The target is archaeal elongation factor 1-beta: MAEVIITFKVMPEDIEVDLNKLEKEVKEFLNKHGEVGKTEREKIAFGLEAVVMIFVMDESKGSTDFIEDNIRNIDGVQSVEVTDVRRAIG

The starting design is an 87-residue minibinder: SRKERLVEELIRLAKGFSARRLRKVLFAMIGEAFKNEPKVSDRLVRRLRRIIRGMSRRELVELVEKLLRERPERFSERFLVAAMQIN

Modelled complex:
């Protein structure tokens, strides 16, 4: 049995976007498809922060494209990027 | 480290810069800080520039100092040296 560990970096549209609300909505969606692990804030500059989330899903579920598309459509999201993908052994 | 010395030197010099010169430095800092963040919107950048244009000289100095000390890794040594020469 193999799981895939995916790191998402979610960029908000603006410095005033409520990152707590954005994170909650992204987590709610992700938990329908797998397990959300650690979340963090990445300070970028000028008050802009990204939400970084670790997500674990079953490898058999295939591509993350639909996940990225759904996150991109959440209000306040400018972009989503997969910054790391790893296969869990064990 | 050399980065830390360059940061402190730029901050010291900036305290003597005109508001006009400080705004030019800050505009350059926006580009450098987001150089590896291509998804940052043009709208946000334009908003940041507008905010900077409305700041007092004292506020501009404080913003330069804050940015350089909070996220020095966003500003390369080459950039820091170049920023000292912006006029």
């Amino acid at each position: 049995m193999a799981e895939v560990i995916i790191t998402f970096k979610v960029m908000p549209e603006d410095i005033e976007v409520d990152l707590n609300k954005l994170e909650k909505e992204v987590k709610e969606f992700l938990n329908k498809h797998g397990e959300v692990g650690k979340t963090e804030r990445e300070k970028i500059a000028f008050g802009l922060e990204a939400v970084v989330m670790i997500f674990v899903m079953d490898e058999s579920k295939g591509s993350t494209d639909f996940i990225e598309d759904n996150i991109r459509n959440i209000d306040g999201v400018q972009s989503v990027e997969v910054t790391d993908v790893r296969r869990a052994i064990g | 480290s050399r980065k830390e010395r360059l940061v402190e030197e730029l901050i010291r010099l900036a305290k003597g810069f005109s508001a006009r010169r400080l705004r030019k430095v800050l505009f350059a800092m926006i580009g450098e800080a987001f150089k590896n963040e291509p998804k940052v919107s043009d709208r946000l950048v334009r908003r940041l520039r507008r905010i900077i244009r409305g700041m007092s000289r004292r506020e501009l100095v404080e913003l330069v100092e804050k940015l350089l000390r909070e996220r020095p890794e966003r500003f390369s040594e080459r950039f820091l040296v170049a920023a000292m020469q912006i006029n």

The site includes a hydrophobic stretch of the target, I44, A45, F46 and L48, with F46 in a loop and the others in strands. Target K9, M11, E42, K43, Q78 and S79 add more strand surface, and a mostly acidic loop supplies E13, D14, I15 and E16. All structures and binding outcomes here are computed predictions, and none has been measured. Substitutions always refer to the binder, and each candidate is compared with the working design, the best one so far.

## Candidate 1: R47Y

Binder R47, in helix 3, forms salt bridges with target D14 and E16. Replacing it with tyrosine is predicted to be deleterious. No reliable complex emerges, but the large, rigid phenol ring may fit poorly against this acidic loop.

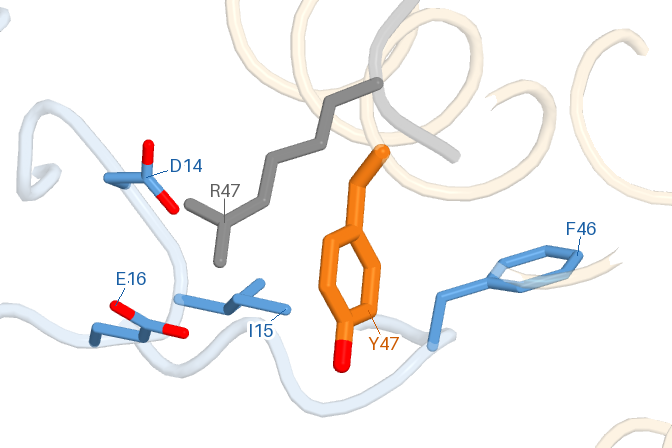
R47Y overlaid on the earlier design's pose, with the old side chain in gray, the new one in orange, and target D14, I15, E16 and F46 in blue. Only one of the repeated predictions is pictured each time, with dashes for its possible hydrogen bonds; some don't hold up in repeat predictions, and the text doesn't count them.

## Candidate 2: R74W

Binder loop residue R74 pairs with target E42, and both rests against target I44 and hydrogen-bonds to its backbone. The tryptophan candidate scores below the working design. Its placement is uncertain, though tryptophan presumably cannot replace arginine's combination of charge and flexible reach.

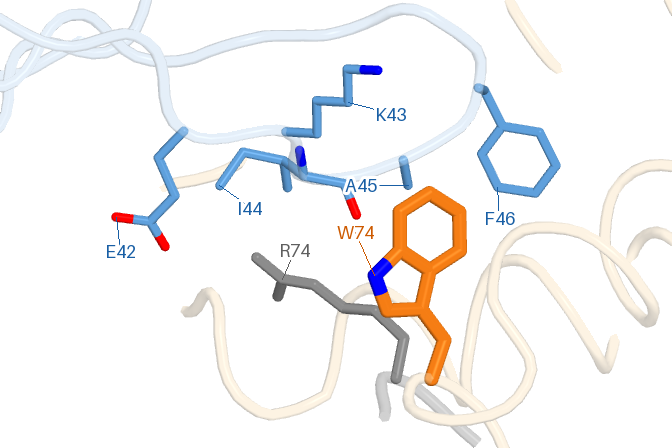
R74W beside target E42, K43 and I44.

## Candidate 3: S41R

S41, in a binder loop, only grazes target E13 and Q78. The predicted effect of arginine is negative. There is no dependable pose to inspect; perhaps a long side chain lacks room here, despite the nearby acid.

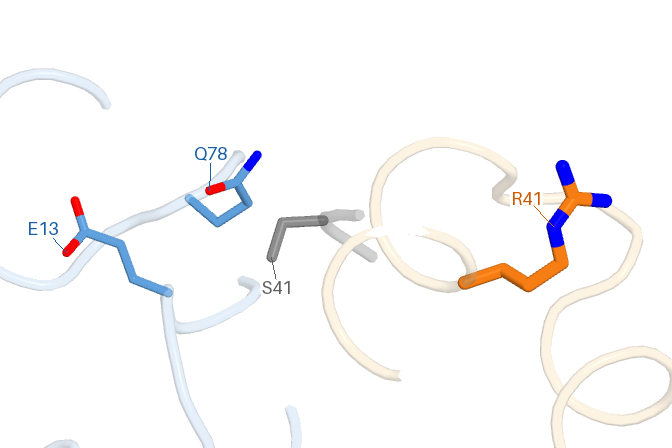
S41R overlaid on the earlier design's pose, near target E13 and Q78.

## Candidate 4: E37P and L44I

Binder loop residue E37 forms a salt bridge with target K9, touches target I44 and lies near the like-charged target E42. Binder L44, in helix 3, contacts target I15 and L48. Together the substitutions are predicted to be deleterious, leaving the binding mode unresolved. Proline removes a charge and constrains the backbone, while isoleucine changes the side chain's branching, and either could be responsible.

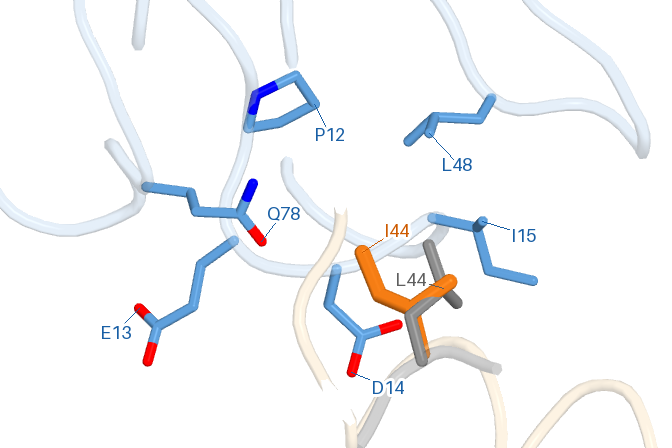
L44I near target D14, I15 and L48.

## Candidate 5: R47H

Histidine replaces the helix 3 arginine that pairs with target D14 and E16. This is predicted to be beneficial, and R47H joins the working design. H47 hydrogen-bonds to target D14 and still touches E16, although binder L44 loses contact with target I15. A compact polar ring seems to suit this loop, and the two salt bridges appear dispensable.

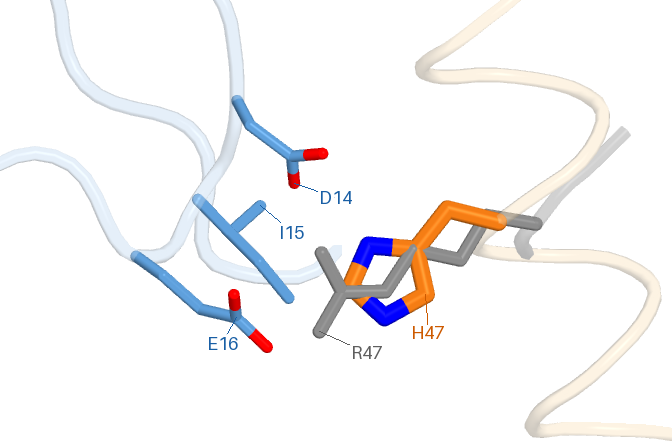
R47H against target D14, I15 and E16.

## Candidate 6: R71K

From a binder loop, R71 hydrogen-bonds to the backbone of target K43. Lysine scores far below the working design and yields no trustworthy pose. Since the charge is conserved, the reach and bonding geometry of arginine's guanidinium group are probably what matter.

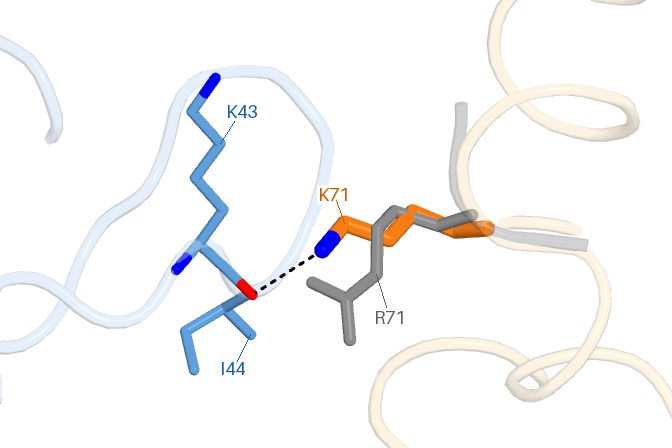
R71K near target K43 and I44.

## Candidate 7: F34L and R71E

Binder F34, in helix 2, covers target I44, A45, F46 and L48, while R71 holds the backbone of target K43. The predicted effect of the pair is strongly negative. The complex is poorly defined, but reduced hydrophobic coverage and the loss of a hydrogen-bond donor could both contribute.

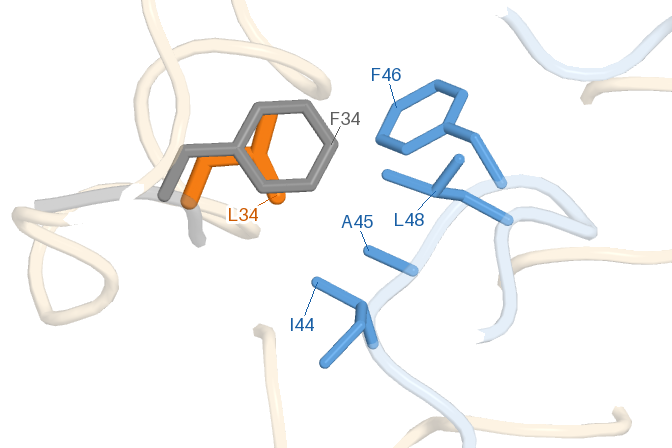
F34L facing target I44, A45, F46 and L48.

## Candidate 8: F34D and L44Y

Binder F34 lies on the hydrophobic stretch, and binder L44 now touches target D14 and L48. This combination is predicted to be highly deleterious, with no convincing docked arrangement. Burying aspartate against nonpolar residues is usually costly, and tyrosine may crowd helix 3, but the two effects cannot be separated here.

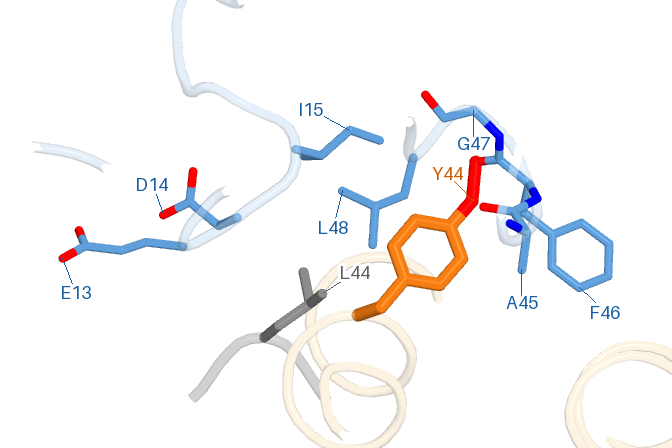
L44Y near target D14, I15, F46 and L48.

## Candidate 9: F34L

Here leucine alone replaces the ring covering target I44, A45, F46 and L48. The candidate scores below the working design. L34 only brushes target I44, A45 and L48, suggesting that it is too small to fill the space. The drop is milder than in candidate 7, so R71E probably added to that loss.

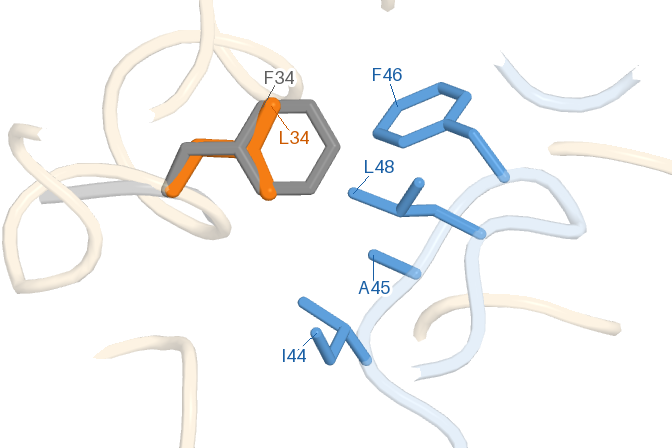
F34L beside target I44, A45, F46 and L48.

## Candidate 10: K39G and L44V

Binder loop residue K39 touches target S79 and makes a backbone hydrogen bond to target Q78, while binder L44 meets target D14 and L48. The predicted effect is positive, and both substitutions are carried forward. G39 makes little contact, and V44 keeps the same partners. The gains are nearby: binder V40 settles against target M11 and L48, and binder S41 hydrogen-bonds to the backbone of target E13. A more flexible loop, a smaller helix residue or both may let this segment sit closer.

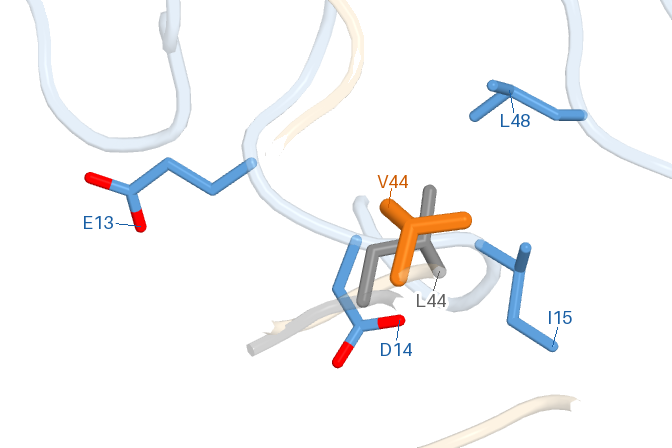
L44V with target E13, D14, I15 and L48.

## Candidate 11: V44Y

Binder V44 sits against target D14 and L48. Tyrosine here is predicted to be strongly deleterious. No pose can be trusted, but crowding is a plausible cause, and it may also have contributed in candidate 8.

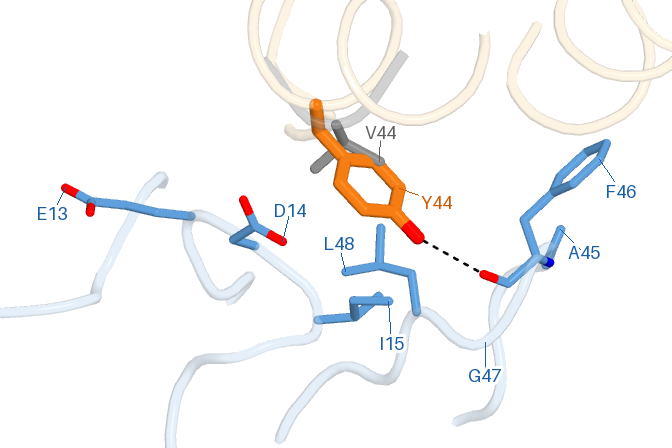
V44Y near target D14, I15, F46 and L48.

## Candidate 12: L67N

Binder L67, in helix 4, leans on target F46. Asparagine scores above the working design and is kept. N67 retains that contact and adds a hydrogen bond to the backbone of F46, while binder L26, M29 and L63 also close around this target residue. The new bond probably helps position the ring in a fuller hydrophobic pocket.

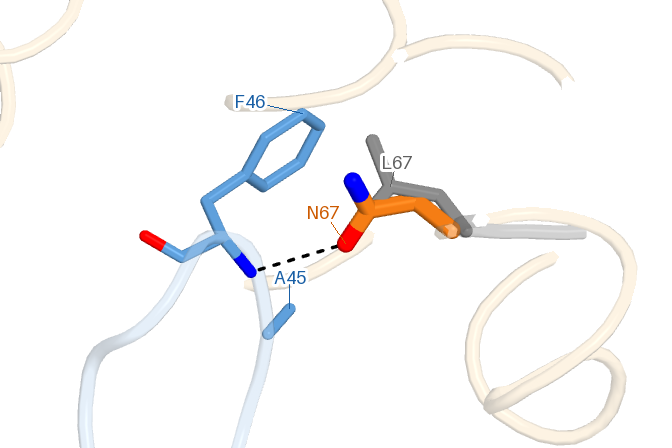
L67N beside target A45 and F46.

## Candidate 13: S41N

Binder S41 now hydrogen-bonds to the backbone of target E13 and touches target Q78. Asparagine has a negative predicted effect. Binder N41 and G39 form hydrogen bonds to Q78, and binder R43 trades packing against target D14 for a salt bridge. However, the bond to E13 disappears, and binder V44 loses target D14 and L48. The new polar contacts apparently do not repay the lost fit.

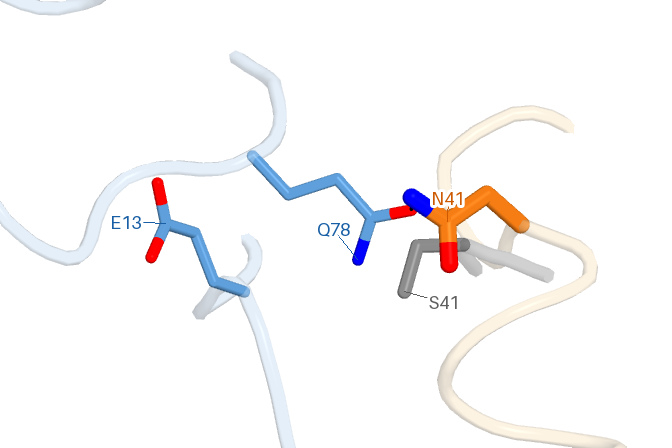
S41N with target E13 and Q78.

## Candidate 14: F34W and E37S

Binder F34 now contacts target I44, A45 and L48, while E37 pairs with target K9 and touches I44. The double substitution scores far below the working design. W34 hydrogen-bonds to the backbone of target A45 and reaches F46 but leaves I44, and S37 loses the salt bridge. Binder V40, R43 and V44 also shed contacts. The larger ring may displace that segment, though the missing charge could matter too.

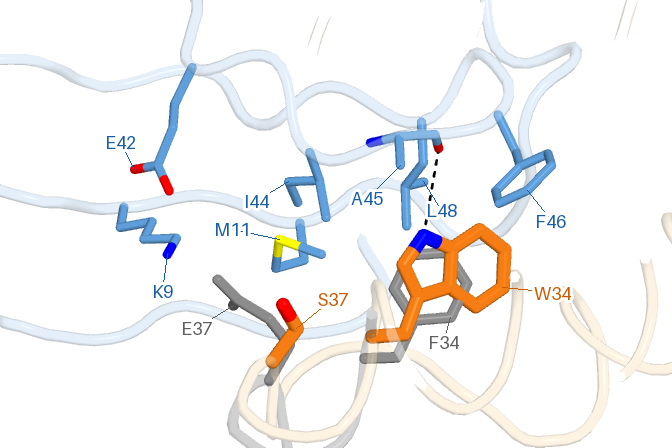
F34W and E37S near target K9, I44, A45, F46 and L48.

## Candidate 15: F34M and E37D

The same binder positions change, F34 on the hydrophobic stretch and E37 opposite target K9. The pair is predicted to be deleterious. M34 contacts target F46 and L48, and D37 preserves the salt bridge, but neither lies against target I44. Uncovering that residue is a likely cost, which cannot be assigned to either substitution alone.

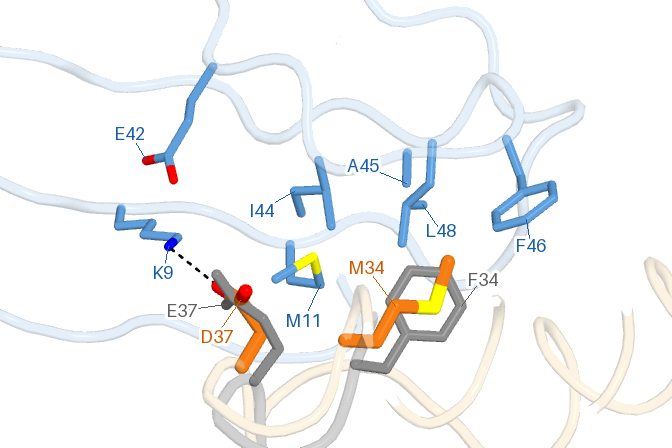
F34M and E37D near target K9, E42, I44, F46 and L48.

## Candidate 16: L48E

The binder's own L48, in helix 3, spans target I15 and F46. The predicted effect of glutamate is strongly negative. E48 keeps only F46, binder H47 loses its hydrogen bond to target D14, and binder V40 and R43 lose packing contacts. A carboxylate probably suits neither these hydrophobic partners nor the adjacent acidic loop.

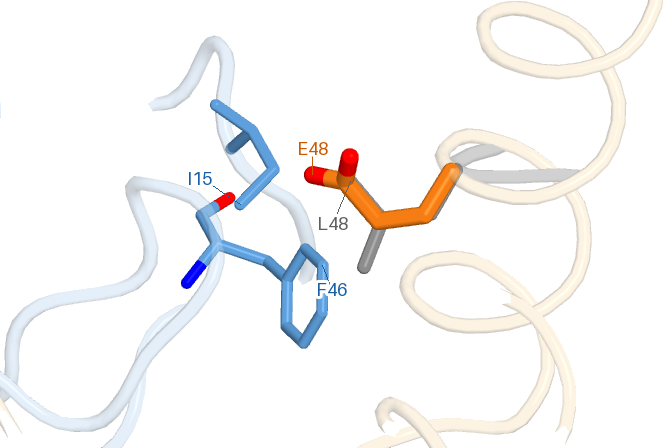
L48E with target I15 and F46.

## Candidate 17: A33M

Binder A33, in helix 2, touches target F46. Methionine is predicted to be highly deleterious. M33 adds contact with target A45, and binder R71 gains a hydrogen bond to the backbone of target I44. Yet binder M29 leaves F46, N67 loses its bond to that residue's backbone, and R74 loses its salt bridge with target E42. The extra bulk seems to distort an already filled pocket.

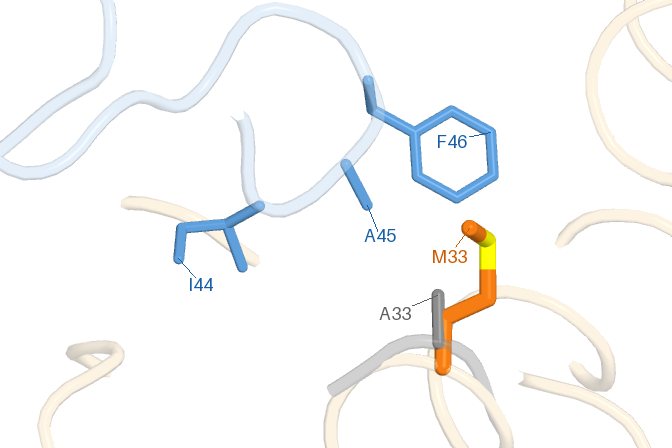
A33M beside target I44, A45 and F46.

## The resulting design

The best design overall is candidate 12, which carries K39G, L44V, R47H and L67N and scores far above the start in predicted binding: SRKERLVEELIRLAKGFSARRLRKVLFAMIGEAFKNEPGVSDRVVRHLRRIIRGMSRRELVELVEKNLRERPERFSERFLVAAMQIN

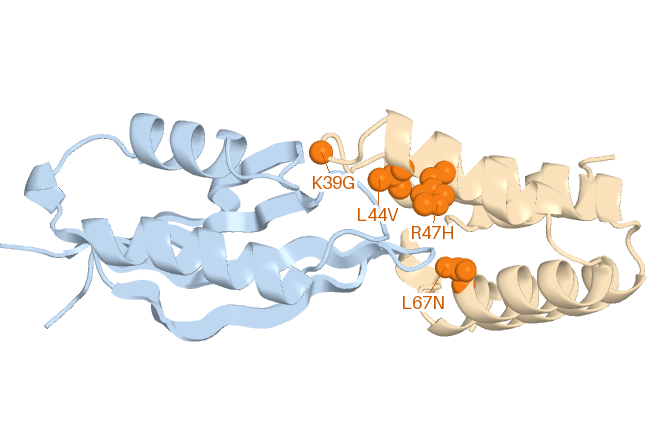
The final complex, with the target in pale blue, the binder in pale orange and the side chains that differ from the start as orange spheres.

The predictions favor a binder that encloses target F46. Here binder L26, M29, I30, A33, L48 and L63 provide the nonpolar lining, and N67 adds a hydrogen bond to the target backbone. Position 33 does better small and position 48 hydrophobic. Alongside, phenylalanine is the preferred residue tried at binder position 34, covering target I44 together with E37, which also pairs with target K9. Arginines at binder positions 71 and 74 are favored for holding the backbone of target K43 and I44.

At the target's acidic loop, the predictions favor compact binder residues: serine at 41, histidine at 47, and valine at 44 together with glycine at 39. They argue against bulk at binder positions 33, 41 and 44, tyrosine at 47, acidic side chains on the hydrophobic surface, and extra polar contacts gained at the expense of existing packing.